# Side-chain substitutions in a minibinder against an ACT domain protein

The target, an ACT domain-containing protein from Planctomycetaceae: MQVDIQRQLSIAIENQPGRLGQVGRLLAGRNIHIRAFSVIDNVEQGMVRLVTDNPTATREALTGAGLPVVEAEVVVLEMTDGVGNLATVGEALAKADINIEYAYASTAERGRPAMLILKTAYPAATRDALAQTQELS

The starting binder, a 64-residue minibinder: REERRFRRSLDYELADFDEYYERNDGSDRGRRRARFMLEEAYNAYRHYSPELRARLEEYLRRFQ

Co-folded model of the target and the binder:
């Protein structure tokens, strides 16, 4: 189990068919791999949060397409297969008094383990707390 | 840590936000999208320093 701090990029898209696919094609056309994503809806729009293999190129592609971008630090936890990993993560962060503002996951891909993405107020402390529990993965 | 990089990133994002708002010249839709992104920025940056929080709170007030 490996823990690291990575750059998340957020954009707004309209809640209309095809908008998410357009983002996917834009990034694929630049050979950017989306490692994980999440969509949070409000009535009119979706906030798309992206973790990719090249955040600098992702930002350039998105801004070049006229999309305002917000960057944030997130903690990415690469998981081996194991029951109870979410409980272990939750318990470790509760012990450190760290609130999870939101989280999302990816599935395992060829050559890559599944990932858990965590947004907290204290990414370095989050990484350190989870690194101390790596042996449980 | 990395506060310098995030200060610079926020500077670019706020400039992009101002430009986006100008292109949408008071439209309700443009204002709502700009505010939606600004709320994401607030959550992304507010914890790095009181200065960054204050800048974002000022922007949030301007785009109610």

The site lies largely on the target's strands. Target Ala12, Met47, Val70 and Ala72 offer nonpolar surface, Pro68 adjoins it from a loop, and charged residues such as Arg49, Arg59, Glu71 and Glu73 lie among and around them. The binder meets this surface with its first two helices.

All structures and outcomes here come from computational prediction and may not reflect real binding. Each candidate is compared with its parent, the best design up to that point.

## A41W

Once A41W is made, the binder is predicted to grip the target more loosely than the parent does. Binder Ala41, on helix 2, rests against target Val70. Tryptophan keeps that partner but finds no new one, while binder Met37 picks up target Pro68. The large ring may be awkward where a methyl group already reaches the surface. Ala41 stays.

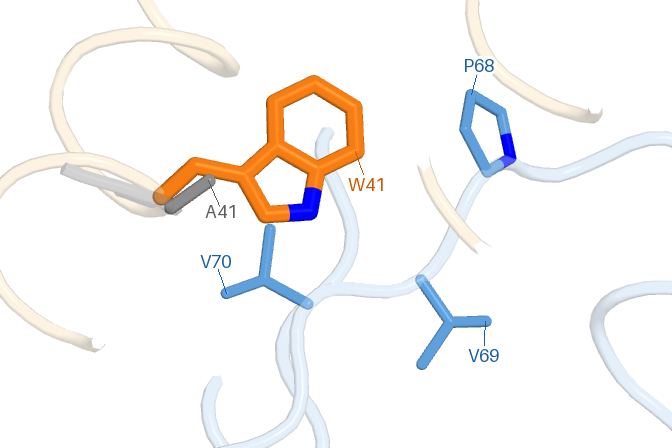
A41W near target Pro68, Val69 and Val70, with the old side chain gray, the new one orange and target residues blue. Each close-up shows one of several predicted models, with close polar atoms joined by dashes; only those that persist from model to model count as bonds in the text.

## R33M/E40D/Y45E

Versus the parent, R33M/E40D/Y45E is predicted to bind far worse, and the model cannot place it reliably. All three positions are on helix 2. In the parent, Arg33 lies against target Ala12 and Gln45, and Tyr45 hydrogen-bonds to the backbone of target Glu71. Binder Glu40 forms a salt bridge with target Arg49, hydrogen-bonds to Ser10 and rests on Met47 and Val70.

Aspartate may be too short for that job, and a glutamate at binder position 45 could be repelled by the acidic surface nearby. The effects cannot be separated, and the set is discarded.

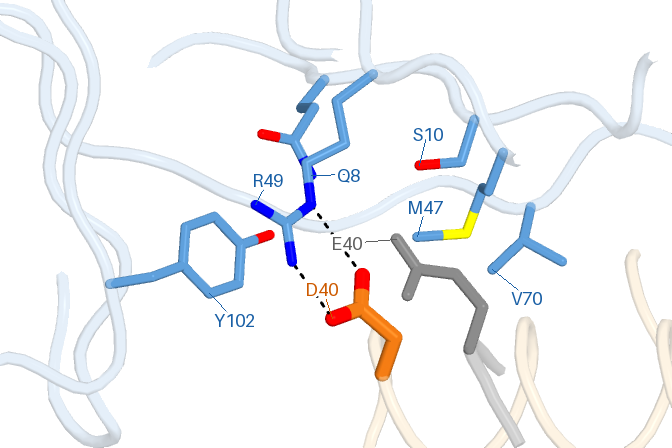
E40D with target Ser10, Met47, Arg49 and Val70.

## E2I

With E2I, predicted binding is about as tight as the parent's. Binder Glu2, at the start of helix 1, sits near the like charge of target Glu73. Isoleucine removes that pairing but makes no lasting contact, and binder Arg33 gains a salt bridge to target Glu14. Any repulsion at this exposed end was probably weak. The parent is kept.

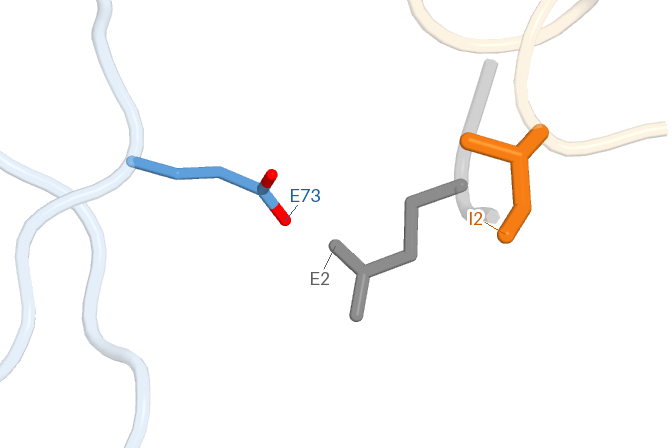
E2I and target Glu73.

## R33S/A44N/Y48M

Predicted affinity following R33S/A44N/Y48M turns out lower. On helix 2, Ser33 trades arginine's packing for a hydrogen bond to target Gln45. Asn44 stays against target Ala72 and adds a hydrogen bond to the Glu71 backbone, while Met48 gives up tyrosine's bond to target Glu73.

Helix 1 gains contacts with target Gly66 and Pro68, but binder Glu13 stops packing against target Arg59, and binder Asn43 loses its backbone hydrogen bond to target Lys119. The gains apparently fail to cover the losses, and none of the three is retained.

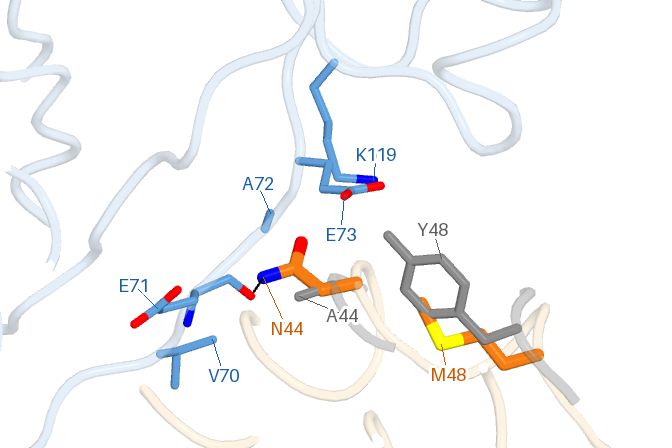
A44N and Y48M with target Glu71, Ala72, Glu73 and Lys119.

## F36K

The F36K variant is expected to engage the target far less strongly than the parent, and it has no dependable docked position. Binder Phe36, on helix 2, lies against target Ala12, Asn42, Gln45, Gly46 and Met47. Lysine replaces a broad nonpolar face with a flexible, charged chain, which is probably costly to shield from water here. Phe36 stays.

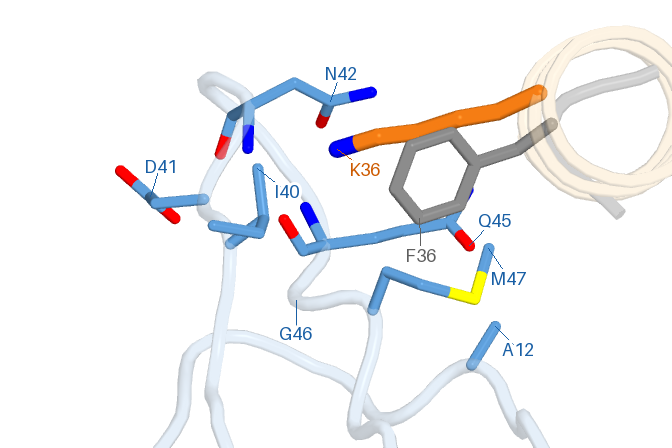
F36K laid onto the parent's pose, with target Ala12, Asn42, Gln45, Gly46 and Met47.

## E40K

Once E40K is made, the modelled grip is far looser than the parent's, again without a trustworthy pose. Reversing the charge would replace binder Glu40's salt bridge to target Arg49 with two facing positive charges. Lysine also cannot accept a hydrogen bond from target Ser10. This single substitution argues that the glutamate is central, and Glu40 stays.

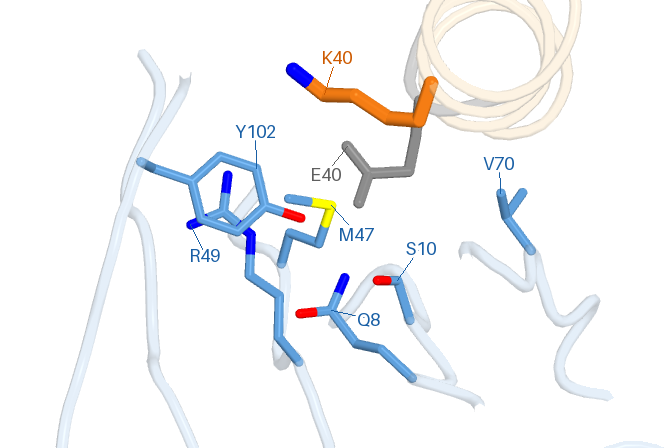
E40K with target Ser10, Met47, Arg49 and Val70.

## Y20F/R33L/M37I

Versus the parent, Y20F/R33L/M37I is predicted to bind better. Phe20, on helix 1, keeps tyrosine's contact with target Pro68 without the hydroxyl. On helix 2, Leu33 retains target Gln45 but leaves Ala12. Methionine at binder position 37 reached target Ile11, Ala12, Met47, Val69 and Val70, whereas isoleucine sits on Ala12 and Pro68.

Less polar or less flexible side chains may settle against this patch more cheaply, though the comparison credits only the group. All three are carried forward in the new parent.

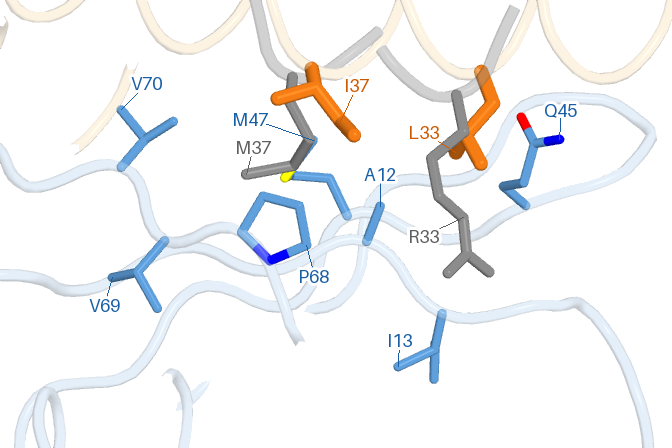
M37I and R33L with target Ala12, Gln45, Met47 and Pro68.

## Y48H

For Y48H, computed binding is much like the parent's. Binder Tyr48, late in helix 2, hydrogen-bonds to target Glu73, and the shorter histidine only grazes that residue. The bond seems to add little, perhaps because water competes for it. Tyr48 remains.

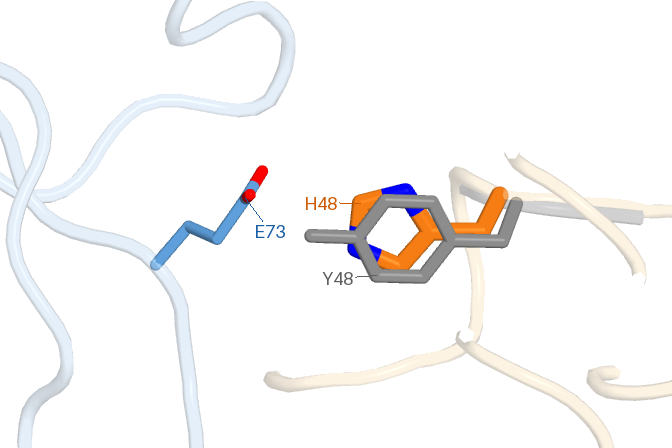
Y48H and target Glu73.

## R29K

Predicted affinity following R29K turns out higher. Binder Arg29, early in helix 2, lies against target Glu14 and forms a salt bridge with it. Lysine keeps the positive charge but merely brushes target Gln16 and Gln45. The contacts do not explain the gain, a reminder that a visible salt bridge need not be valuable. Lys29 joins the parent.

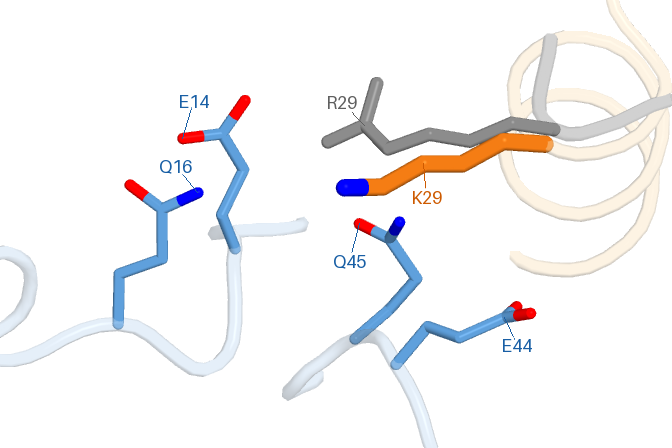
R29K with target Glu14, Gln16, Glu44 and Gln45.

## F36W

The F36W variant is predicted to engage the target far less strongly than the parent. Tryptophan keeps phenylalanine's contacts with target Asn42, Gln45, Gly46 and Met47 and also reaches target Ile40. On helix 1, binder Ser9 gains a hydrogen bond to target Arg59, while binder Arg5 approaches the like charge of target Arg7. The larger ring may overfill the space and shift the binder. Phe36 is retained.

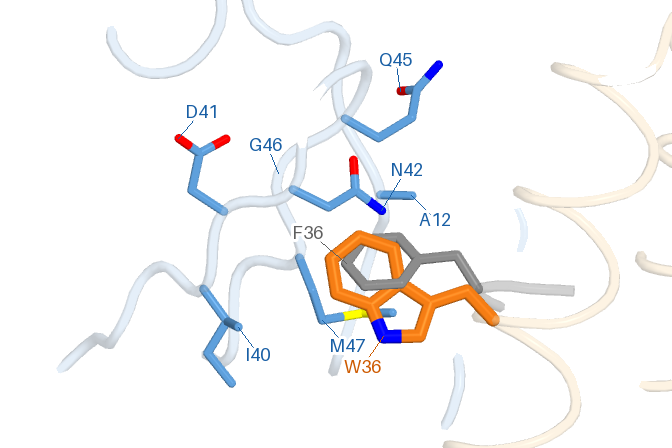
F36W with target Ile40, Asn42, Gln45, Gly46 and Met47.

## R23T/R32H/H47F

Once R23T/R32H/H47F is made, the binder is expected to hold the target far more loosely than the parent does. Thr23, on helix 1, loses arginine's faint contact with target Gly66. On helix 2, His32 exchanges a salt bridge to target Glu44 for hydrogen bonds involving target Glu44 and Gln45. Phe47 lies on target Ala121, as histidine did.

Binder Ile37 also moves from target Ala12 and Pro68 to Ile11 and Met47. The lost charge pair or this repacking could be responsible, but no substitution can be singled out. The parent stands.

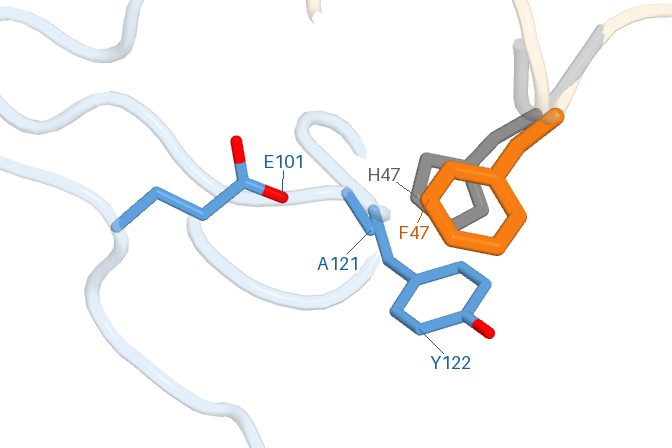
H47F with target Glu101, Ala121 and Tyr122.

## D16G

Versus the parent, D16G is predicted to bind worse. Binder Asp16 only skims target Thr63, and glycine makes no stable contact. So small a loss explains little. More plausibly, glycine's flexibility destabilizes helix 1, which presents binder Glu13 and Phe20 to the target. Asp16 stays.

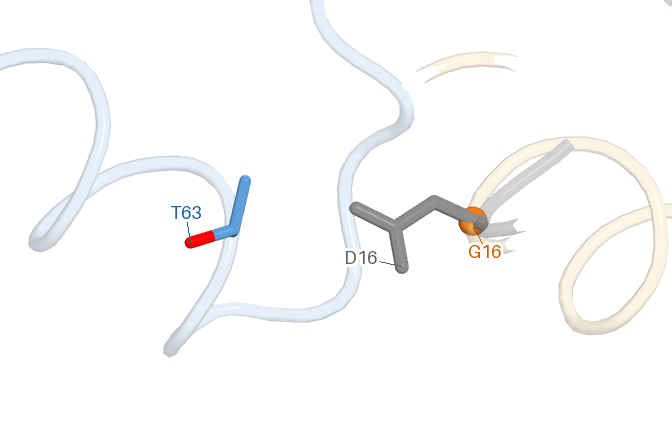
D16G and target Thr63.

## I37M

With I37M, predicted binding is looser than the parent's. The restored methionine again touches target Ile11, Ala12, Met47, Val69 and Val70, but leaves Pro68. This reversal isolates one member of the earlier triple substitution and supports isoleucine in the present background. A compact, branched side chain may fit better and lose less freedom on binding, despite its narrower reach. Ile37 is kept.

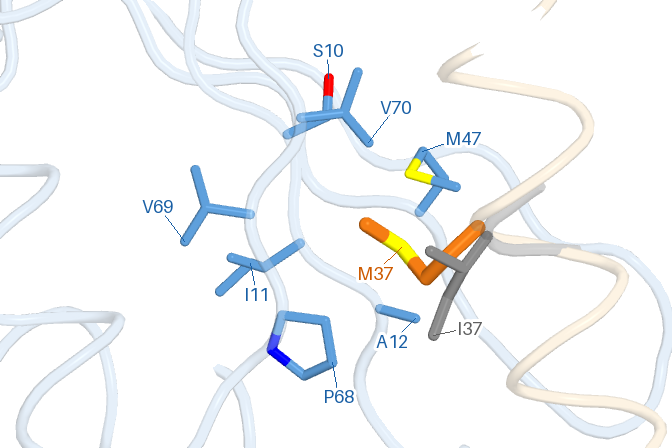
I37M with target Ile11, Ala12, Met47, Pro68, Val69 and Val70.

## F6M/E13N/L33K

Computed affinity following F6M/E13N/L33K turns out far lower. Binder Met6 and Lys33 keep their predecessors' partners, target Glu73 and Gln45 respectively. The larger change is on helix 1, where Glu13 forms a salt bridge with target Arg59, lies along Val69 and Val70, and hydrogen-bonds to the Glu71 backbone. The shorter, neutral asparagine has only a hydrogen bond to Arg59.

Binder Asp16 now pairs with target Arg59, but binder Ile37 leaves target Pro68 and binder Asn43 loses target Lys119. E13N is the leading suspect, though it is not tested alone. The set is discarded.

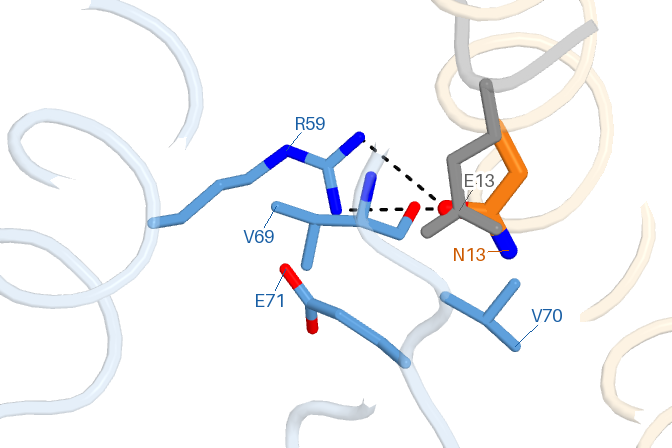
E13N with target Arg59, Val69, Val70 and Glu71.

## S9Q

The S9Q variant is predicted to engage the target more strongly than the parent. Binder Ser9, on helix 1, hardly reaches target Arg59 in this parent, whereas the longer glutamine lies against target Glu71. A slim, neutral, polar side chain plausibly fills the gap while suiting its charged surroundings. Gln9 is carried forward.

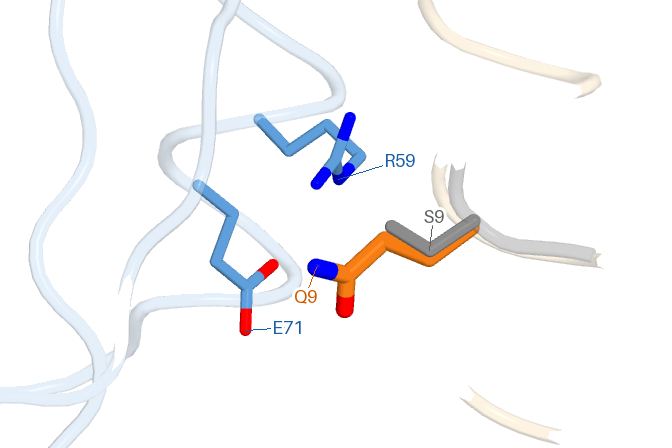
S9Q with target Arg59 and Glu71.

## F36L

Once F36L is made, the modelled grip is about as tight as the parent's. Of phenylalanine's partners, leucine keeps only target Gln45, while binder Leu33 gains target Ile13. Taken with lysine and tryptophan, this suggests that position 36 needs a nonpolar side chain of moderate size, which need not be aromatic. With no predicted gain, Phe36 remains.

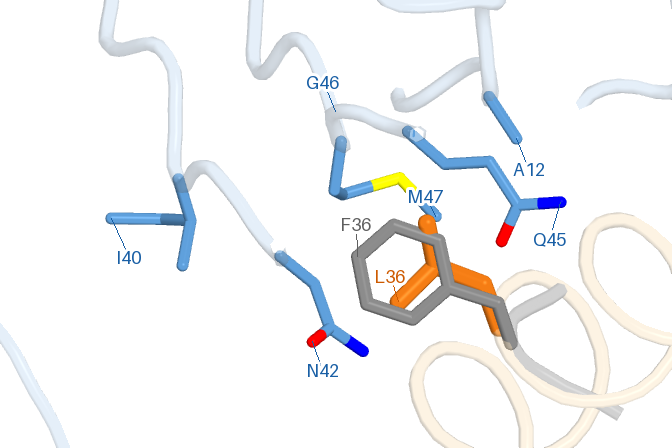
F36L with target Asn42, Gln45, Gly46 and Met47.

## Q9F

Versus the parent, Q9F is predicted to bind far worse. Phenylalanine keeps glutamine's contact with target Glu71 and adds Arg59. A helical turn away, however, binder Glu13 loses target Val69, Val70 and its hydrogen bond to the Glu71 backbone. The ring seems to displace this neighbor, and the new packing by binder Phe17 and Ile37 does not appear to compensate. Gln9 stays.

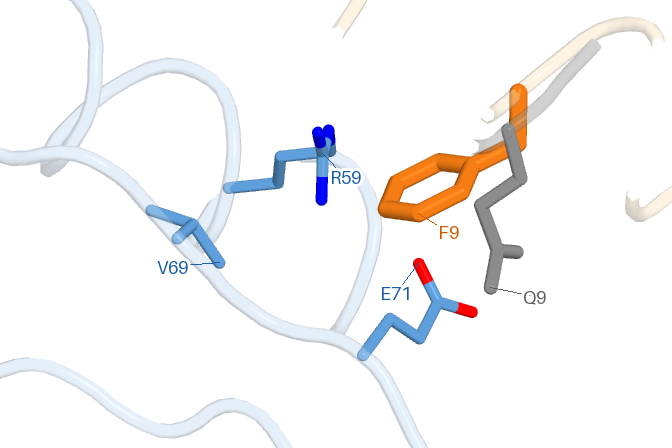
Q9F with target Arg59, Val69 and Glu71.

## R46M

For R46M, predicted binding is essentially that of the parent. Binder Arg46, late in helix 2, forms a salt bridge with target Glu101, while methionine finds no lasting partner. This peripheral charge pair seems dispensable, and the parent is unchanged.

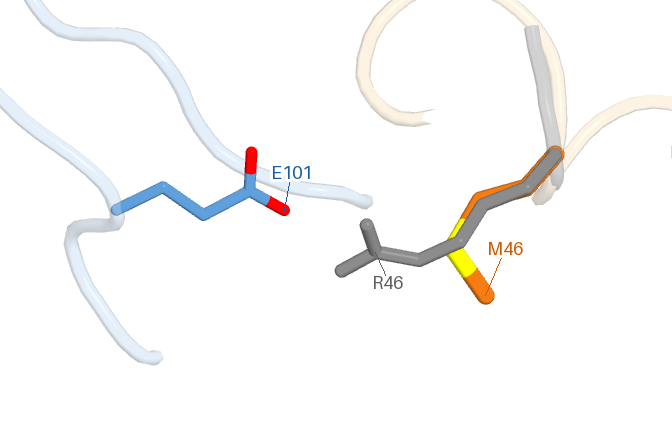
R46M and target Glu101.

## The resulting design

The best design overall carries S9Q/Y20F/R29K/R33L/M37I: REERRFRRQLDYELADFDEFYERNDGSDKGRRLARFILEEAYNAYRHYSPELRARLEEYLRRFQ

It is predicted to bind far better than the starting binder, and its interface is modelled with confidence.

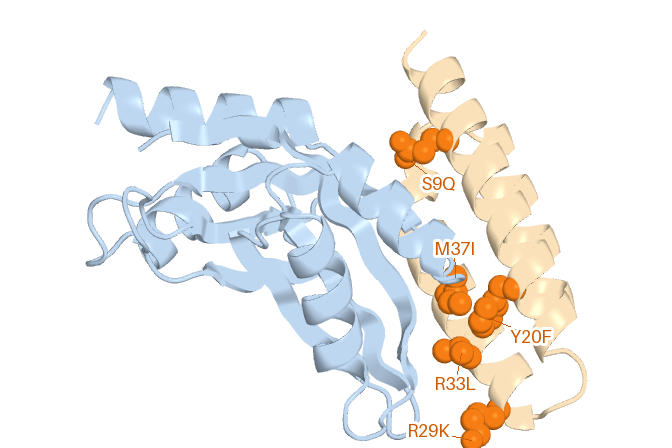
The whole final complex, with the target pale blue, the binder pale orange and side chains that differ from the start as orange spheres.

## What this target wants from a binder

The predictions favor glutamate at binder position 40, facing target Arg49 and Ser10. They probably also favor Glu13, facing target Arg59 and the Glu71 backbone, though that evidence is less direct.

Nearby, they favor nonpolar side chains matched to the space: phenylalanine or leucine at binder position 36, isoleucine at 37 and alanine at 41. Binder Phe20 and Leu33 belong to the preferred design, but their separate contributions are unknown. Glutamine suits binder position 9 beside target Glu71, and lysine is preferred to arginine at 29 for reasons that remain unclear. Binder positions 2, 46 and 48 tolerate the single substitutions tried.

The predictions argue against positive charge at binder positions 36 and 40, glycine at 16, tryptophan at 36 or 41, and phenylalanine at 9. On this surface, a close fit appears to matter more than touching additional target residues.